The nanobody covers a patch where a helix rich in arginine and lysine lies beside a β-strand and the loop that follows it. This surface belongs to a glycosyltransferase family 2 protein from Coriobacteriia.

Target sequence: MTVDIEKSLVSIVMPLYNAEPFLAETINSIIAQTYKNWELIIVDDCSTDSSLTTARRHAKRDSRIRVYSNAHNMGAAKSRNAGLKCVKGDYLAFMDADDVWVPEKLEHQLAYMKSFGLGMCFTSYETIESDGSHRNYVHVPKSITYDGFLKNTITCSHTIAFDLSMVSIKMLVCPDYGNDFDFPEDMVVWLQVLKNGIAAGGLDEVLAKNRKHRGSRSSNKLHAVARTWNAYRKIERINPFYATYCLFWQLTHAVLKRI

Starting nanobody: EVKLVESGGGLVQPGGSLRLSCAASGGIDDILSMGWYRQTPGKQRDLVADITGSGSTDYGDSVKGRFTISRDNTKNTVYLQMNSLKPEDTAVYYCAREESKLVGGLIKDRHYWGQGTQVTVSS

This is the structural model for those sequences.
Amino acid sequence: MTVDIEKSLVSIVMPLYNAEPFLAETINSIIAQTYKNWELIIVDDCSTDSSLTTARRHAKRDSRIRVYSNAHNMGAAKSRNAGLKCVKGDYLAFMDADDVWVPEKLEHQLAYMKSFGLGMCFTSYETIESDGSHRNYVHVPKSITYDGFLKNTITCSHTIAFDLSMVSIKMLVCPDYGNDFDFPEDMVVWLQVLKNGIAAGGLDEVLAKNRKHRGSRSSNKLHAVARTWNAYRKIERINPFYATYCLFWQLTHAVLKRI
Amino acid sequence: EVKLVESGGGLVQPGGSLRLSCAASGGIDDILSMGWYRQTPGKQRDLVADITGSGSTDYGDSVKGRFTISRDNTKNTVYLQMNSLKPEDTAVYYCAREESKLVGGLIKDRHYWGQGTQVTVSS
């Protein structure tokens, strides 16, 4: 296909912190996209390994790649927020510095979003081990709504894309509550978009690989439940009875997915 | 505020050599690297060679083994020795200096560019 069909710019926002073993693979998967009209906004969060050096080397060789740094370590959510200030595209995607996209990811996802008028879209993905070996597949539902998402959040941030003609940058900013309470930042941002009535859906095509790391905070189930409860009660302001019902279904879906 | 002055360009026969130099002046804090890029009409600037403050070098694939970048730390001058020149090396060569600057709470990598010097390898 000719490059003339690639009129829309995709902004890819990627927080970066100590991802040296994986970063080159991640960036190369973006460079290898069949959809060529993208920009990559890397926000280094005070890496102490060679991550920043690697990012800068790629930026010197490809003008679509831009590198920014935080003045002090702020975490992934605030790094994404900083990257949002630099977005120039018509579409937005988030990417983690240790994950991988298949070559057709952007091309197929944007075509799907245009075809169905979606402002927000997830794709199915493969989960891989640290060494890149296969672990399992995760398939996304075709229909995604605010209420459905409260009860089932089996989506992954590195598959997501937004149509910025429908979704404002303001909707994508992760709120800052200081140290008042802990909450799942990605979930809260996706709920911000969904509660504004944005058309959202899933493309059930495996277009990304999510790398699992040992010692992940996601393995602490009690902490994850407490964080989710904070999102329901303190951010979404859902009554405690419905919040309990939603949490019950989150846990049920998590168990059924493993079977 | 940062000024880059290039010299050493010109016309040369295939197989010949040129040495480019770039002198930097102005405020010189938080230097990441200095280097050379080149541009032919209708194309984007391509990396030719780069040297970091620590002395690490990087080269574009088409010039590796033929070009050598070096730096005079006492004078803030960067040199590009171009050997075995080919007609394909004909371009405007730009000196570039990369610095980190804090802008609105975010550190931005910024490039400063020279005016460019023409290198022509006769065809």

All structures and outcomes described here are predicted by a model, and none comes from an experiment. Numbering is sequential along each chain and follows no antibody scheme.

At the start, binder L32 (CDR1) and D109 (CDR3) meet target R56, while binder D50 (CDR2) and E98 (CDR3) pair with target K60. Binder D58 (CDR2) reaches target R57 and R61, and CDR3 residues 106–108 run along target Y68, S69 and A71. Each trial is compared with the parent, the best design so far.

Trial 1 makes D50T/L102P. Binder D50 lies against target K60 and forms a salt bridge with it, while L102 in CDR3 only grazes target A71. The pair is expected to hurt, and no reliable complex is predicted. Loss of the charge pair is a plausible cause, although proline could also distort the loop.

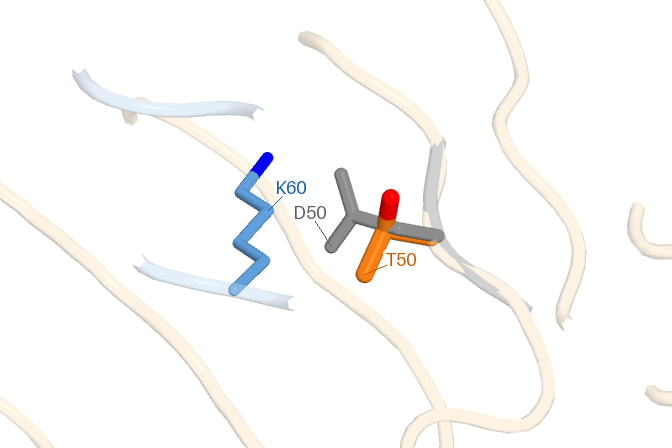
D50T overlaid on the parent's pose near target K60, with the old side chain gray, the new one orange and target residues blue. In every panel, a dashed line is a polar contact in that particular model; the text follows the consensus of the predictions, so the two can differ.

Trial 2 combines S33D/S100L/G105D. Binder S33 (CDR1) brushes target K60; in CDR3, G105 brushes target A71 and S100 has no lasting contact. Together these are expected to hurt. The variant cannot be placed with confidence, so the contacts do not reveal which mutation is responsible.

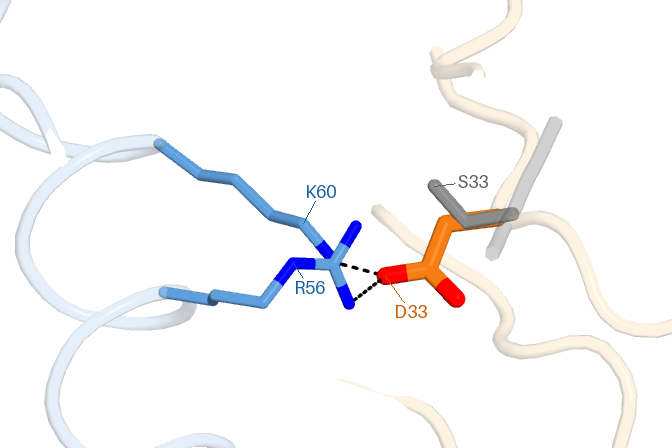
S33D with target R56 and K60.

In trial 3, S33R/K108R replaces the same serine and a CDR3 lysine that rests on target Y68. This is expected to hurt greatly, leaving the binding mode uncertain. Two bulky cations may be poorly tolerated beside an already basic surface.

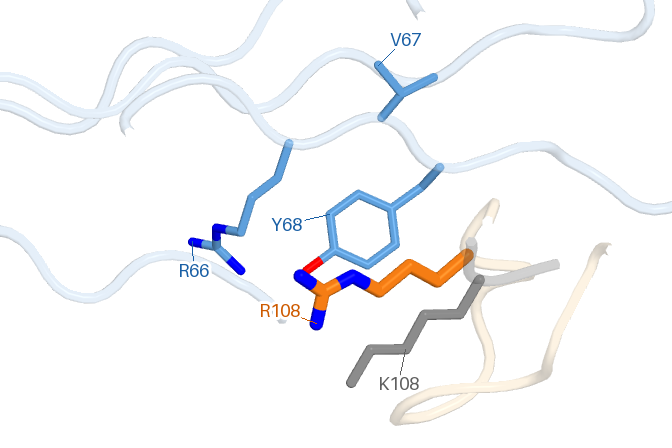
K108R with target R66, V67 and Y68.

Trial 4 introduces K108E alone, reversing the charge of the residue on target Y68. The mutation is expected to help, and the variant becomes the parent. E108 keeps the Y68 contact, and binder D109 now packs against target V67 and shares a backbone hydrogen bond with it. An acid probably sits more comfortably near target R66, letting the loop settle along the strand.

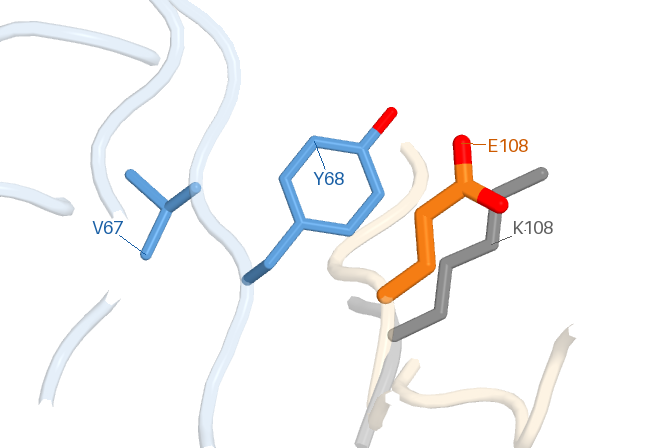
K108E with target V67 and Y68.

Trial 5 makes D29F/S100A/K101V. Binder D29 (CDR1) and K101 (CDR3) have no stable partner on the target, and S100 now lightly touches target R56. The combination is expected to help and is carried forward. None of the new side chains holds a target contact, and framework Y37 loses the packing it had against target K60 in the parent, so the contacts do not explain the gain.

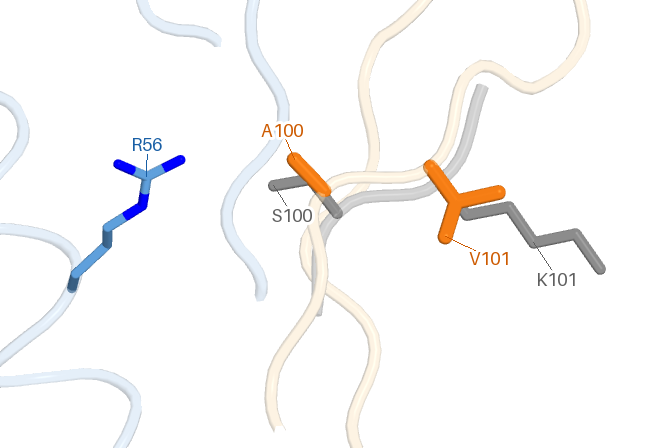
S100A/K101V with target R56.

Trial 6, L32T, alters the CDR1 leucine that lies against target R56. This single mutation is expected to hurt badly, and no dependable pose emerges. Threonine is shorter and more polar, and probably cannot cover the aliphatic part of the arginine as leucine does.

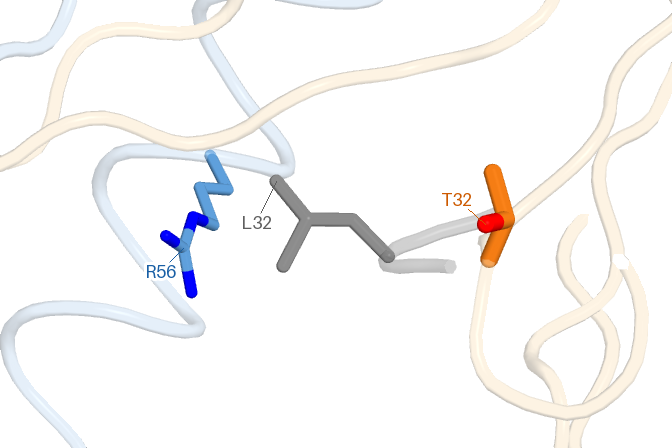
L32T overlaid on the parent's pose, with target R56.

In trial 7, L106Q/E108V/D109E changes the stretch of CDR3 along the strand. Binder L106 and E108 both rest on target Y68, while D109 forms a salt bridge with target R56 and holds V67 through packing and a backbone hydrogen bond. The set is expected to hurt severely. With no trustworthy complex to inspect, the loss cannot be divided among the three.

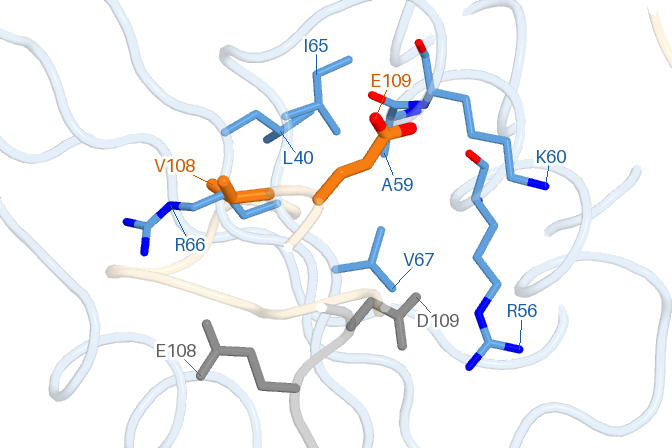
E108V/D109E overlaid on the parent's pose, with target residues including R56, R66 and V67.

Trial 8 tests T52I/D109E. Binder T52 (CDR2) skims target K60, and D109 links target R56 and V67. These mutations are expected to hurt greatly, and the variant's placement is unresolved. The extra methylene of glutamate may prevent position 109 from satisfying helix and strand at once, though D109E is not tested alone.

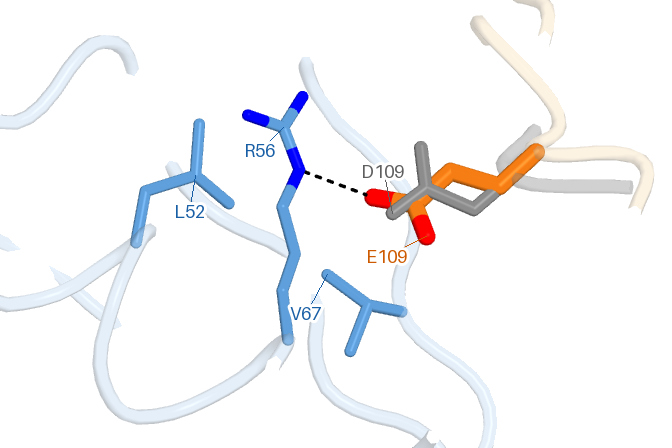
D109E with target L52, R56 and V67.

Trial 9 makes L32Y/S33A/E108D, at binder positions that respectively pack against target R56, graze K60 and lie on Y68. The variant is expected to hurt binding considerably and has no convincing pose. Tyrosine may be too large, or aspartate too short, but the effects cannot be separated.

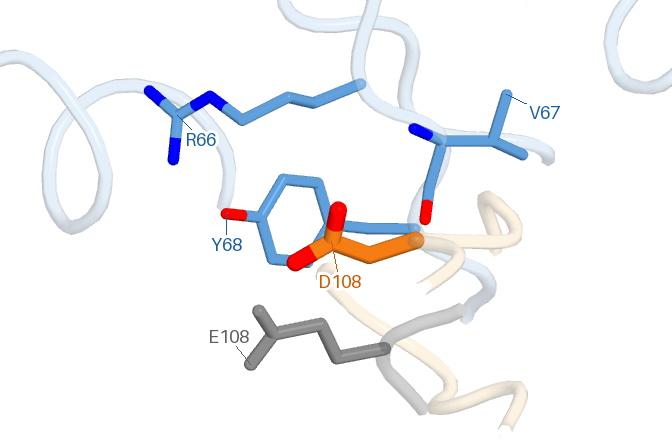
E108D overlaid on the parent's pose, with target R66, V67 and Y68.

In trial 10, G105D/H111R replaces two CDR3 residues that have no persistent target contact in the parent. The pair is expected to help greatly, and both mutations are kept. R111 donates a hydrogen bond to the backbone of target A59, while D105 only skims target S69, N70 and A71. Binder E98 trades its salt bridge with target K60 for packing. Arginine plausibly reaches a backbone carbonyl that histidine cannot.

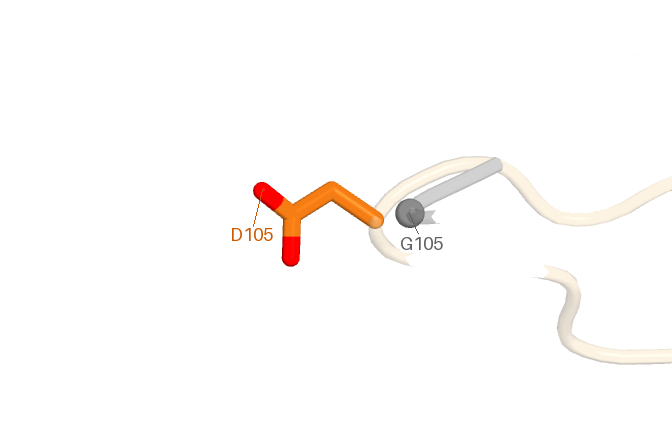
G105D, with no target residue near enough to be drawn.

Trial 11, R111G, removes the side chain that bonds to target A59. It is expected to hurt substantially. G111 makes no lasting contact, and renewed packing of binder Y37 on target K60 does not compensate. This supports a role for the arginine's hydrogen bond, although glycine may also loosen the loop.

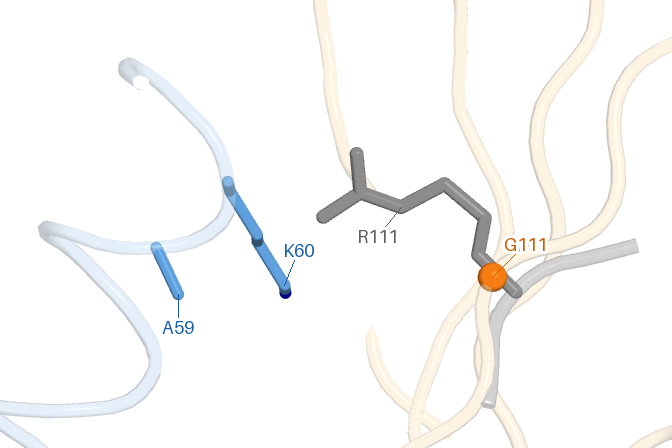
R111G with target A59 and K60.

Trial 12 isolates L106Q, at a leucine that now packs against both target Y68 and A82. The mutation is expected to hurt greatly. Q106 retains A82 and gains a hydrogen bond to target N70, but loses Y68. The polar bond appears to be a poor substitute for hydrophobic contact with the ring.

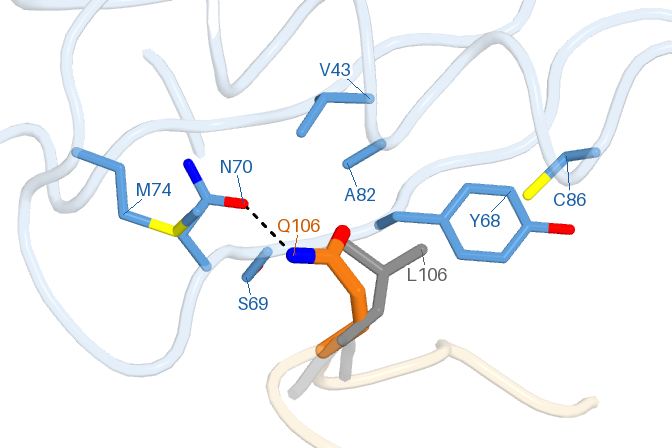
L106Q with target residues including Y68, N70 and A82.

In trial 13, E108F puts an aromatic ring in place of the glutamate on target Y68. The exchange is expected to hurt. F108 packs against both target R66 and Y68, yet binder R111 loses its bond to target A59. The added packing seems not to repay the loss of that bond and of the negative charge.

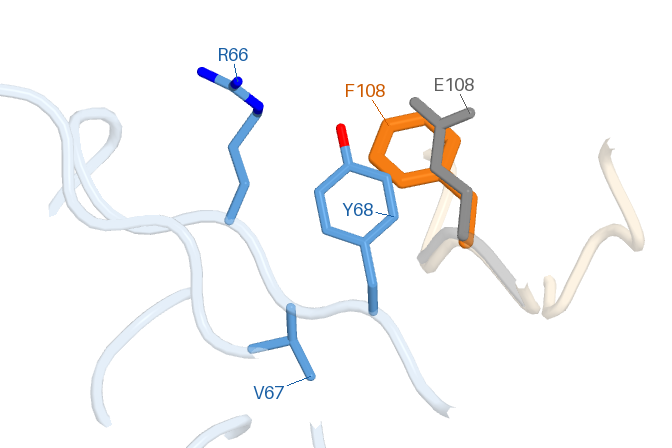
E108F with target R66, V67 and Y68.

Trial 14, E108K/R111F, changes both the glutamate on target Y68 and the arginine bonded to target A59. Together they are expected to hurt severely. K108 still touches Y68 but brings its positive charge close to target R66. F111 leans on target K60 with no bond to A59, and binder E98 returns from packing on K60 to a salt bridge. Repulsion and the missing hydrogen bond probably both contribute.

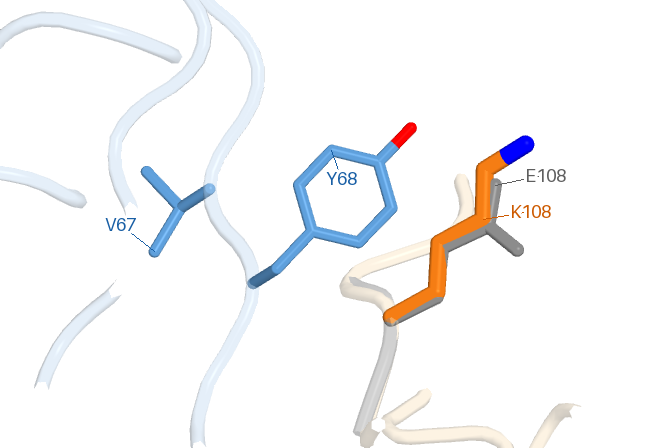
E108K with target V67 and Y68.

Trial 15 makes S33Q/D58Q. Binder S33 has only a marginal contact with target K60, whereas D58 forms salt bridges with target R57 and R61. The pair is expected to hurt greatly, and no reliable complex results. Neutralizing the aspartate is the likelier cause, though every variant altering S33 also fares worse than its parent.

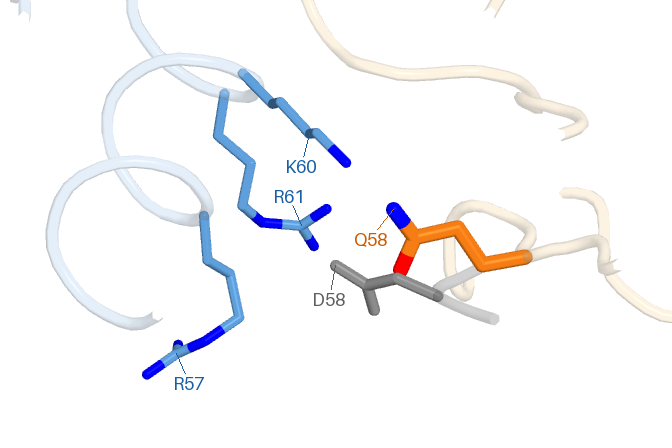
D58Q with target R57, K60 and R61.

In trial 16, D105G restores glycine where the aspartate skims target S69, N70 and A71. The reversion is expected to make little difference, and the parent is retained. G105 grazes only A71. Because this variant keeps R111, the gain in trial 10 appears to come mainly from H111R.

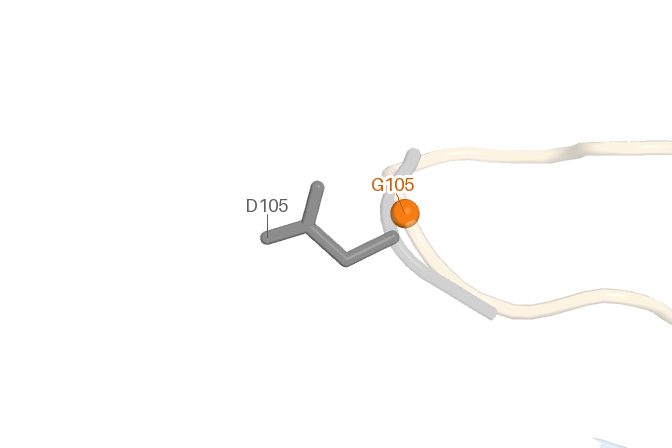
D105G, with no target residue near enough to be drawn.

The best design is that of trial 10, carrying D29F/S100A/K101V/G105D/K108E/H111R. Its interface is predicted with confidence, and together its mutations are expected to help greatly relative to the start.

Final nanobody: EVKLVESGGGLVQPGGSLRLSCAASGGIFDILSMGWYRQTPGKQRDLVADITGSGSTDYGDSVKGRFTISRDNTKNTVYLQMNSLKPEDTAVYYCAREEAVLVGDLIEDRRYWGQGTQVTVSS

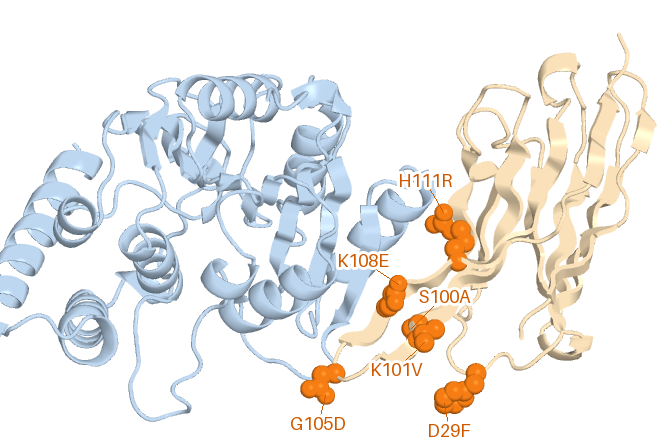
The final complex, with the target pale blue, the binder pale orange and side chains that differ from the start as orange spheres.

The predictions favor a binder that meets the target's basic helix with well-placed acids: D50 at target K60, D58 at R57 and R61, and D109 at R56, although each of these is changed only alongside other mutations. They favor leucine at binder position 32, against target R56, and at 106, against Y68 and A82. Along the strand, binder I107 and D109 make backbone hydrogen bonds with target S69 and V67, and glutamate is the best residue tried between them at 108. Position 111 favors an arginine that reaches the backbone of target A59, while 105 accepts glycine or aspartate. The changes to avoid are polar replacements for the two leucines, a cation or phenylalanine at 108, loss of R111 and, less certainly, neutralizing or lengthening the interface aspartates.